Q: The target is a bacterial TIGR00725 family protein.

Target sequence: MAAHEHRSDGPWQIAVIGAGTSEAGLDPHAVDIGRLVAESGNILLCGGLGGIMEAAARGAKEAGGTTIGIVPGAERFQANSYIDYEIVTNLGHLRNFLIIHSADGVVALPGSYGTQTEISIAMKLGKPLVAISRHWHFIPEVHCYVNPDEAFSALLKQLGKRPGTDEK

Starting minibinder: MSFEELFQKLFRKYYKVLLTMSDEDFFKYLILMNKFEDVADRIEERGGEPSPEEEEELRRRFREIQDFLNEVYEEEKRRREEEDEGR

The predicted pose of the binder on its target:
Amino acid sequence: MAAHEHRSDGPWQIAVIGAGTSEAGLDPHAVDIGRLVAESGNILLCGGLGGIMEAAARGAKEAGGTTIGIVPGAERFQANSYIDYEIVTNLGHLRNFLIIHSADGVVALPGSYGTQTEISIAMKLGKPLVAISRHWHFIPEVHCYVNPDEAFSALLKQLGKRPGTDEK
Amino acid sequence: MSFEELFQKLFRKYYKVLLTMSDEDFFKYLILMNKFEDVADRIEERGGEPSPEEEEELRRRFREIQDFLNEVYEEEKRRREEEDEGR
Repeated sequence: MAAHEHRSDGPWQIAVIGAGTSEAGLDPHAVDIGRLVAESGNILLCGGLGGIMEAAARGAKEAGGTTIGIVPGAERFQANSYIDYEIVTNLGHLRNFLIIHSADGVVALPGSYGTQTEISIAMKLGKPLVAISRHWHFIPEVHCYVNPDEAFSALLKQLGKRPGTDEK
Repeated sequence: MSFEELFQKLFRKYYKVLLTMSDEDFFKYLILMNKFEDVADRIEERGGEPSPEEEEELRRRFREIQDFLNEVYEEEKRRREEEDEGR
């Protein structure tokens, strides 16, 4: 049991998780979240692949932000073209553990079993987490938002309240 | 019942256990989830419907997860009963 002190003003690493399908790569909410992360001066963190990960990374890059991709395979150059810094793991799905551990906060979009596993990691670790749409409604402690701006604002508020955060 | 619905029920039932189990047990849970996800991903990448063999493997992996979570749940329940009796 160790509560680590957190920087009060960032930059924070914000993980965006969700479906990896090519259809999800057009998700406007993921793009909006990526933009919001960048505009707030924070860093976009994701699994580096397609779908929601790519859409969020694209939104962040289009807004001038920095993106980190933690990828599952054994070699470089797996990540989508919007990733600035690629971290190779060779851990397959278990690399999601690294994504969530590295996150200060998490934004979950709709997804499947892998995304649900990432949410459970975030909850186990007590990471601030917000969800877009009601997809994850069945998870009792997950707060769902329709509006990306409201979701992200709520996430930042949670991050500012963490132990060791110095608010003036 | 779809596997999505099965996982929703499983998560609702064992939610509190997931939050309180040891780090070692949680990592075991992640490994079991990874085994299920690997099979599901292979089916998705290939496309089409799962074969009978693939469906049985998914069911087996789900049972492994369910059995493990129930084992941890029962152990936690037993521990709490011992604490209540030790007053």

A: All structures and binding effects here are computed, not measured.

Q: The first candidate changes the binder's glutamate 37 to tryptophan and glutamate 44 to alanine. Glu37 hydrogen-bonds to the target's His93 and Thr117 and lies against Tyr113; Glu44 grazes its Thr21. What happens?

A: Computed binding goes down. Trp37 meets the target's His93, Tyr113 and Gly114 without either hydrogen bond, and Ala44 makes no lasting contact. The bulky ring may fit poorly, though either substitution could be responsible.

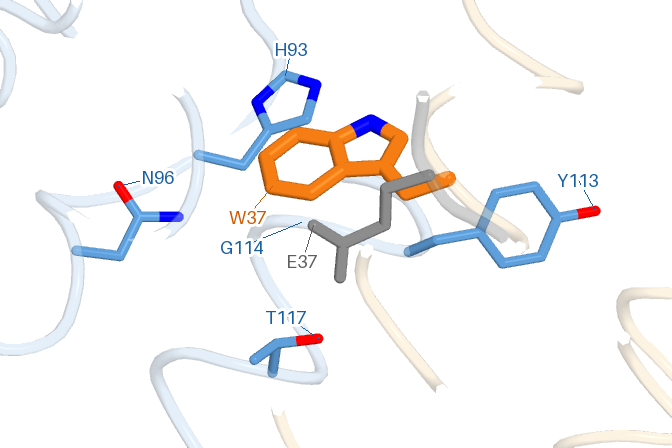
Glutamate 37 to tryptophan near the target's His93, Tyr113 and Thr117, with the old side chain gray, the new one orange and target residues blue. Each close-up shows one of several predicted models, with close polar atoms joined by dashes; a bond that most other predictions lack is treated as absent in the text.

Q: What about phenylalanine 3 to isoleucine with phenylalanine 11 to methionine? Phe3 touches the target's Tyr113, and Phe11 its Ser120 and Ile139.

A: Computed binding is essentially unchanged. Ile3 keeps the contact, while Met11 meets the target's Gln116, Phe138 and Ile139. Neither position seems to require an aromatic ring.

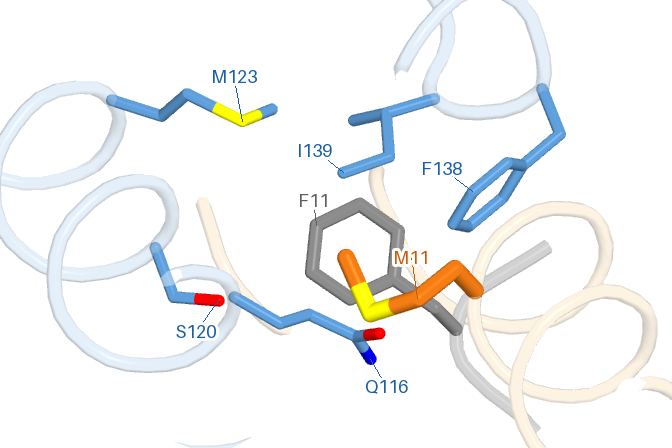
Phenylalanine 11 to methionine beside the target's Gln116, Ser120, Phe138 and Ile139.

Q: Next come glutamate 4 to glutamine, tyrosine 15 to asparagine and phenylalanine 26 to leucine. On the target, Glu4 brushes Tyr113, Tyr15 covers Met123 and Pro140 and hydrogen-bonds to Glu141, and Phe26 rests on Ile121 and Lys124.

A: The modelled interface deteriorates sharply. Gln4 stays peripheral, Asn15 only skims the target's Glu141, and Leu26 trades its Ile121 for Phe97. Losing the broad aromatic surfaces probably matters, but their shares cannot be separated.

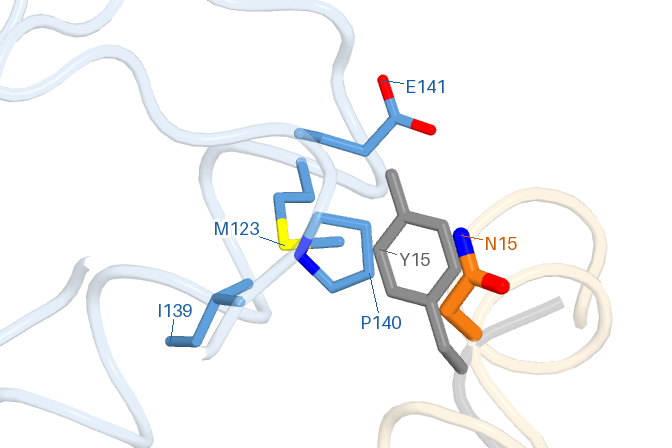
Tyrosine 15 to asparagine near the target's Met123, Pro140 and Glu141.

Q: And phenylalanine 3 to alanine with glutamate 37 to alanine? Both lean on the target's Tyr113, and Glu37 bonds to its His93 and Thr117.

A: This candidate is predicted to bind more weakly. Ala3 hardly reaches Tyr113, Ala37 keeps only that neighbor, and the binder's Asp41 loses its hydrogen bond to His93. Methyl groups probably leave the site underfilled.

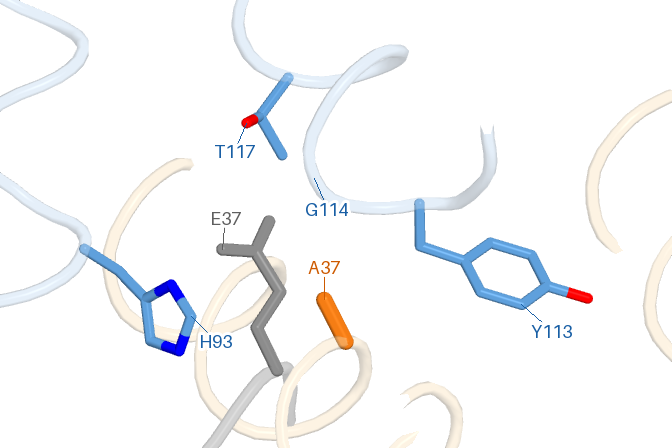
Glutamate 37 to alanine near the target's His93, Tyr113 and Thr117.

Q: Suppose phenylalanine 7, which touches the target's Tyr113, goes to histidine, and glutamate 37, bonded to its His93 and Thr117, to arginine.

A: It scores about level with the running best, still the starting design. His7 retains Tyr113, while Arg37 hydrogen-bonds to His93 and lies along Tyr113 and Gly114. Negative charge at 37 therefore seems dispensable.

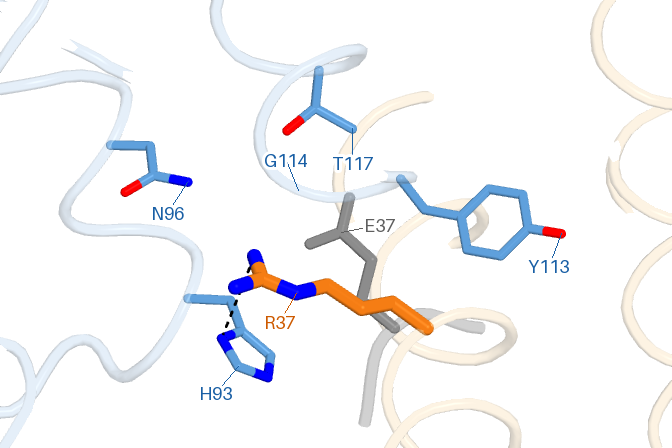
Glutamate 37 to arginine beside the target's His93, Tyr113 and Gly114.

Q: How about leucine 30 to arginine and alanine 40 to glutamine? Leu30 nestles against the target's Phe97 and Ile121, and Ala40 against its Tyr113.

A: The pair is predicted to destabilize the complex severely. Gln40 keeps its contact and Arg30 adds a hydrogen bond to the target's His93 backbone, but the binder's Glu37 loses its hydrogen bonds. Burying charge in a nonpolar patch is a likely cost, perhaps alongside crowding at 40.

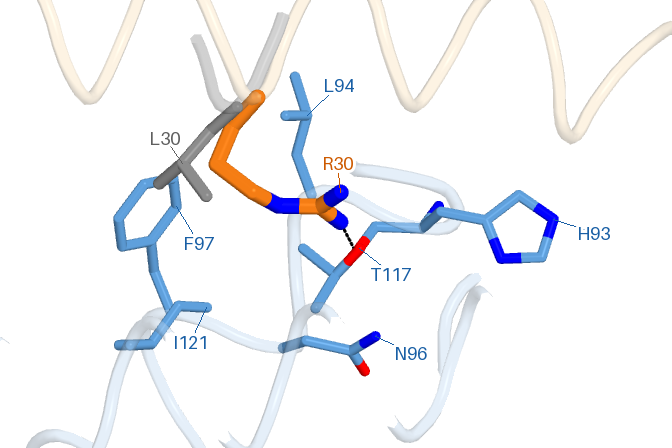
Leucine 30 to arginine among the target's His93, Phe97 and Ile121.

Q: Now take glutamate 37 to methionine and glutamate 49 to isoleucine. Glu37 has its bonds to the target's His93 and Thr117; Glu49 sits in a loop without lasting target contact.

A: Computed binding goes up, and this becomes the running best. Met37 fits against the target's His93, Tyr113 and Gly114, while Ile49 stays clear. A flexible nonpolar chain may fill the site without the cost of stripping water from a charge, though a contribution from Ile49 remains possible.

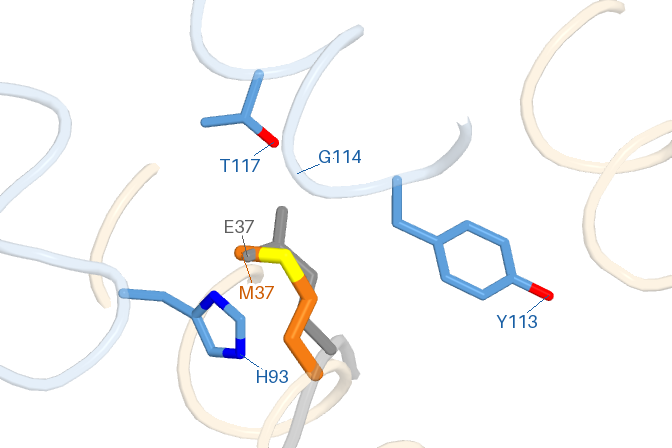
Glutamate 37 to methionine beside the target's His93, Tyr113 and Gly114.

Q: On that background, what do leucine 19 to alanine and lysine 77 to methionine do? Leu19 touches the target's Met123; Lys77, in the binder's third helix, is off the interface.

A: Computed binding holds about steady, so neither is kept. Ala19 grazes the target's Met123 and Lys124, Met77 stays clear, and the binder's Asp23 gains a salt bridge to Lys124. Leucine's bulk seems unnecessary.

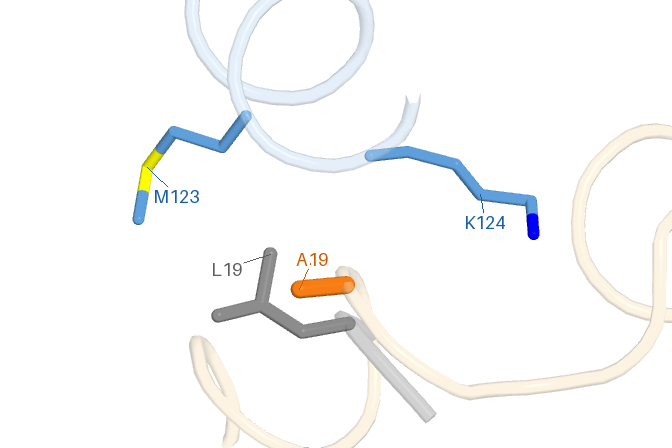
Leucine 19 to alanine near the target's Met123 and Lys124.

Q: Consider glutamate 4 to tyrosine, phenylalanine 11 to tryptophan and methionine 37 to glutamine. On the target, Glu4 brushes Tyr113, Phe11 meets Met123 and Ile139, and Met37 meets His93, Tyr113 and Gly114.

A: This scores below the running best. Tyr4 reaches the target's His135 backbone and Phe138, and Trp11 spreads wider. Gln37 hydrogen-bonds to His93 and the Gly114 backbone but leaves Tyr113. The new contacts may not repay that lost packing, or tryptophan may crowd its site.

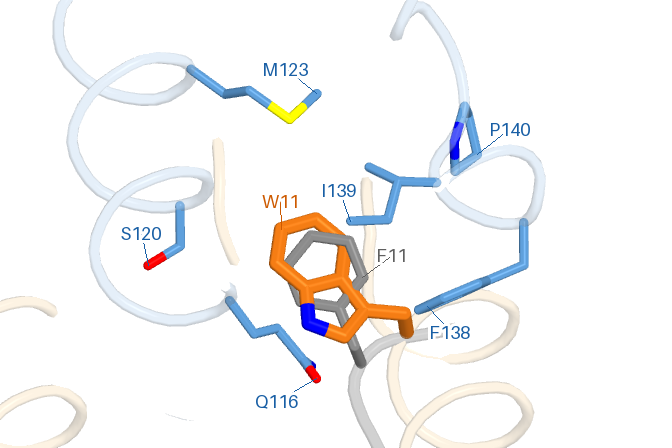
Phenylalanine 11 to tryptophan among the target's Gln116, Met123, Phe138 and Ile139.

Q: What of phenylalanine 27 to leucine and phenylalanine 36 to tyrosine? They touch the target's Phe97 and Tyr113, respectively.

A: Predicted binding is much weaker. Leu27 loses its contact; Tyr36 keeps its own, but the binder's Phe3 leaves Tyr113. Lost ring packing on Phe97 may be part of the cost.

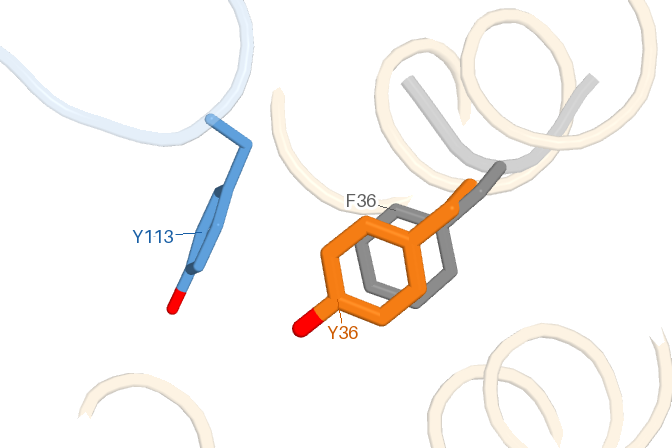
Phenylalanine 36 to tyrosine beside the target's Tyr113.

Q: And phenylalanine 36 to tyrosine paired with serine 22 to alanine? Ser22, in a loop, grazes the target's Lys124.

A: Computed binding goes down, though less steeply. Ala22 loses its light contact, and Tyr36 again touches the target's Tyr113 while the binder's Phe3 leaves it. The shared substitution suggests the added hydroxyl is unwelcome, without proving it.

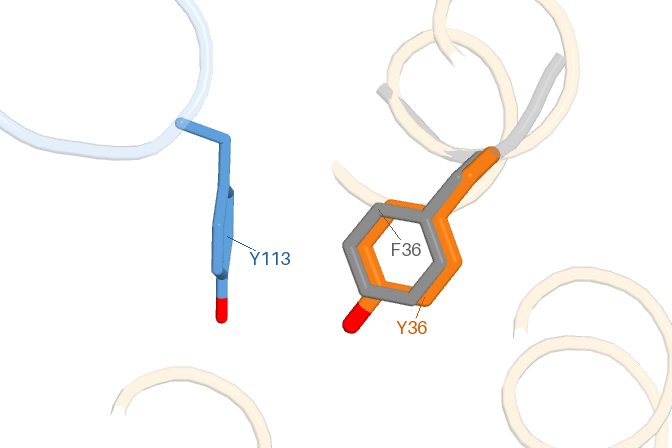
Phenylalanine 36 to tyrosine next to the target's Tyr113.

Q: Next are phenylalanine 7 to methionine and leucine 19 to alanine. Phe7 rests on the target's Tyr113, and Leu19 on its Met123.

A: These are predicted to stabilize the complex, and both carry forward. Met7 keeps Tyr113 and makes a backbone hydrogen bond to the target's Gln116, while Ala19 only skims Met123. The binder's Glu4 and Arg12 gain hydrogen bonds to the target's Tyr113 and Phe138, respectively. Since Ala19 earlier looked neutral, Met7 is the likelier cause, perhaps letting the first helix settle better.

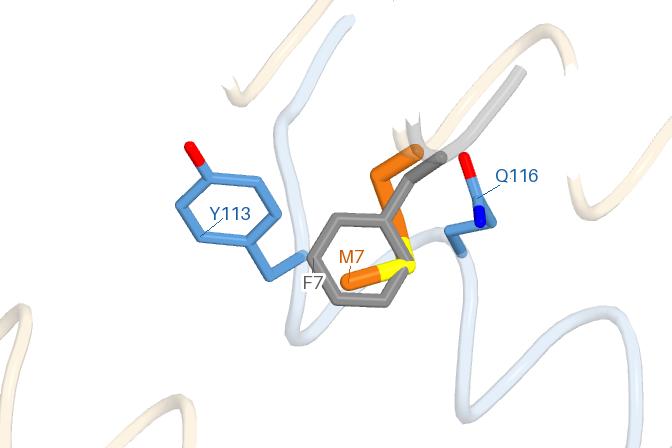
Phenylalanine 7 to methionine beside the target's Tyr113 and Gln116.

Q: What follows from alanine 19 to glycine and methionine 33 to tyrosine? Ala19 brushes the target's Met123 and Lys124, and Met33 its Tyr113 and Thr117.

A: The modelled interface deteriorates. Tyr33 presses more fully on the same neighbors, but Gly19 leaves Met123, and the binder's Arg12 and Tyr15 lose the target's Pro140 and Ile139, respectively. Glycine may loosen the first helix.

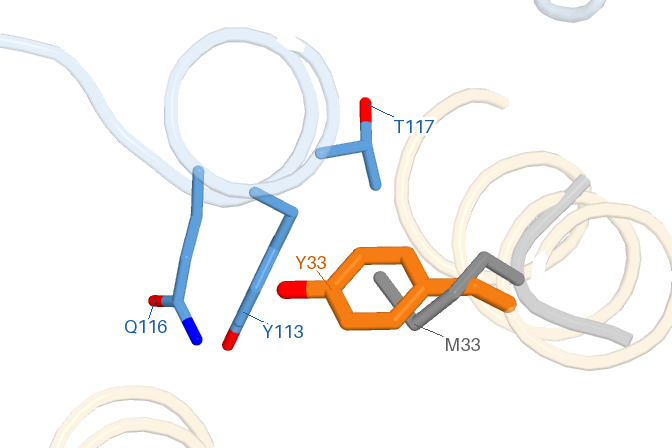
Methionine 33 to tyrosine near the target's Tyr113 and Thr117.

Q: Then there are phenylalanine 36 to isoleucine, methionine 37 to histidine and aspartate 38 to threonine. Phe36 and Met37 touch the target's Tyr113; Met37 also meets its His93, which Asp38 grazes.

A: The candidate scores far below the running best. Ile36 and Thr38 keep those contacts, but His37 hydrogen-bonds to His93 and leaves Tyr113, as does the binder's Glu4. Poorer coverage of Tyr113 may contribute, as may placing isoleucine and threonine, both beta-branched, in a helix.

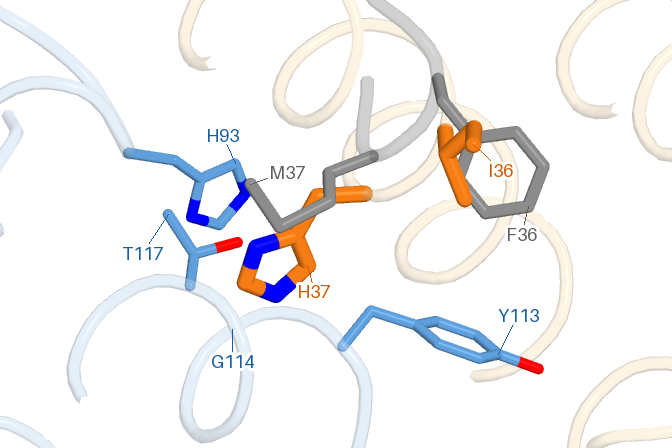
Methionine 37 to histidine and phenylalanine 36 to isoleucine near the target's His93 and Tyr113.

Q: How do glutamine 8 to isoleucine, serine 22 to lysine and aspartate 41 to asparagine fare? On the target, Gln8 touches Phe138, Ser22 brushes Lys124, and Asp41 hydrogen-bonds to His93.

A: Together they are predicted to bind more weakly. Each keeps its contact, although the binder's Arg12 leaves the target's Pro140. The contacts explain little; repulsion between Lys22 and the target's Lys124 is one possibility.

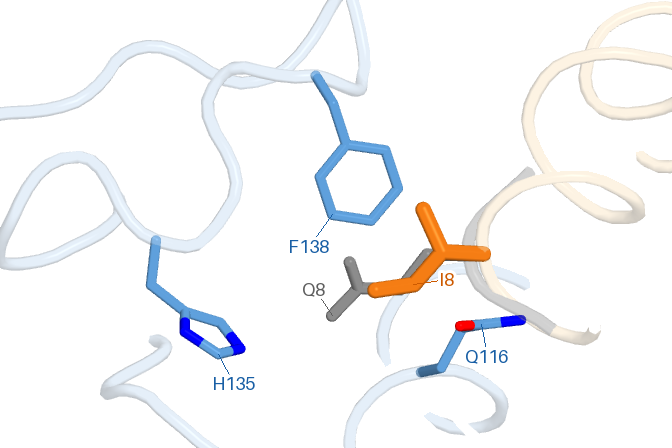
Glutamine 8 to isoleucine beside the target's Phe138.

Q: What about phenylalanine 11 to histidine, asparagine 34 to serine and glutamate 76 to methionine? Phe11 meets the target's Gln116, Ser120, Met123 and Ile139, Asn34 touches its Leu94, and Glu76 is off the interface.

A: Computed binding goes up, and all three are kept. His11 retains only Gln116, Ser34 stays on Leu94, and Met76 remains clear. The binder's Tyr29 now hydrogen-bonds to the target's Ser120, and its Met33 settles on Thr117. Smaller side chains may let the second helix approach, but no substitution can be credited alone.

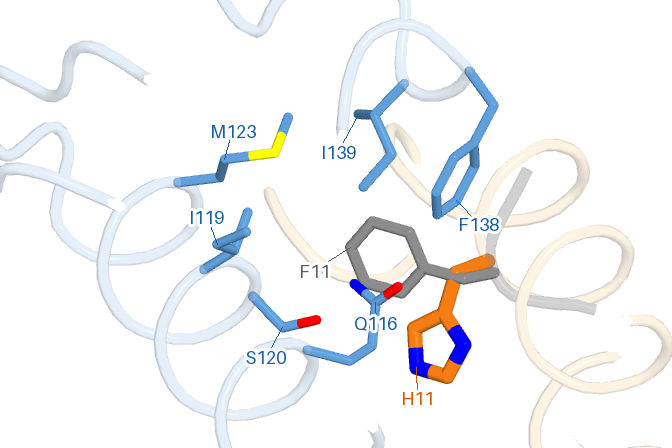
Phenylalanine 11 to histidine near the target's Gln116, Ser120 and Met123.

Q: Which design is best overall?

A: That last candidate, predicted to bind far more tightly than the start. It carries Met7, His11, Ala19, Ser34, Met37, Ile49 and Met76.

Final sequence: MSFEELMQKLHRKYYKVLATMSDEDFFKYLILMSKFMDVADRIEERGGIPSPEEEEELRRRFREIQDFLNEVYEEMKRRREEEDEGR

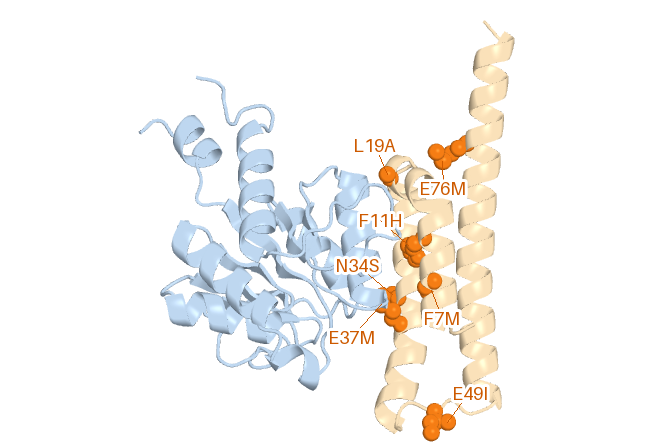
The final complex, with the target pale blue, the binder pale orange and side chains that differ from the start as orange spheres.

Q: What does this target want from a binder?

A: The predictions favor nonpolar cover for the target's Tyr113, from flexible methionines at binder positions 7 and 37, phenylalanine at 36 and a small alanine at 40. They favor keeping the binder's Tyr15 over the target's Met123 and Pro140, and its Phe26, Phe27 and Leu30 near the target's Phe97 and Ile121. Positions 11, 19 and 34 accept smaller side chains.

Polar anchors complete the modelled interface: the binder's Asp41 to the target's His93, Tyr29 to Ser120, Asp23 to Lys124 and Arg12 to the Phe138 backbone.

Since substitutions came in groups, the cautions are tentative. The predictions disfavor arginine at 30, tyrosine or isoleucine at 36, glycine at 19, tryptophan at 11 or 37, and shrinking the rings at 15, 26 and 27. At 37, they also disfavor giving up contact with the target's Tyr113 for a hydrogen bond.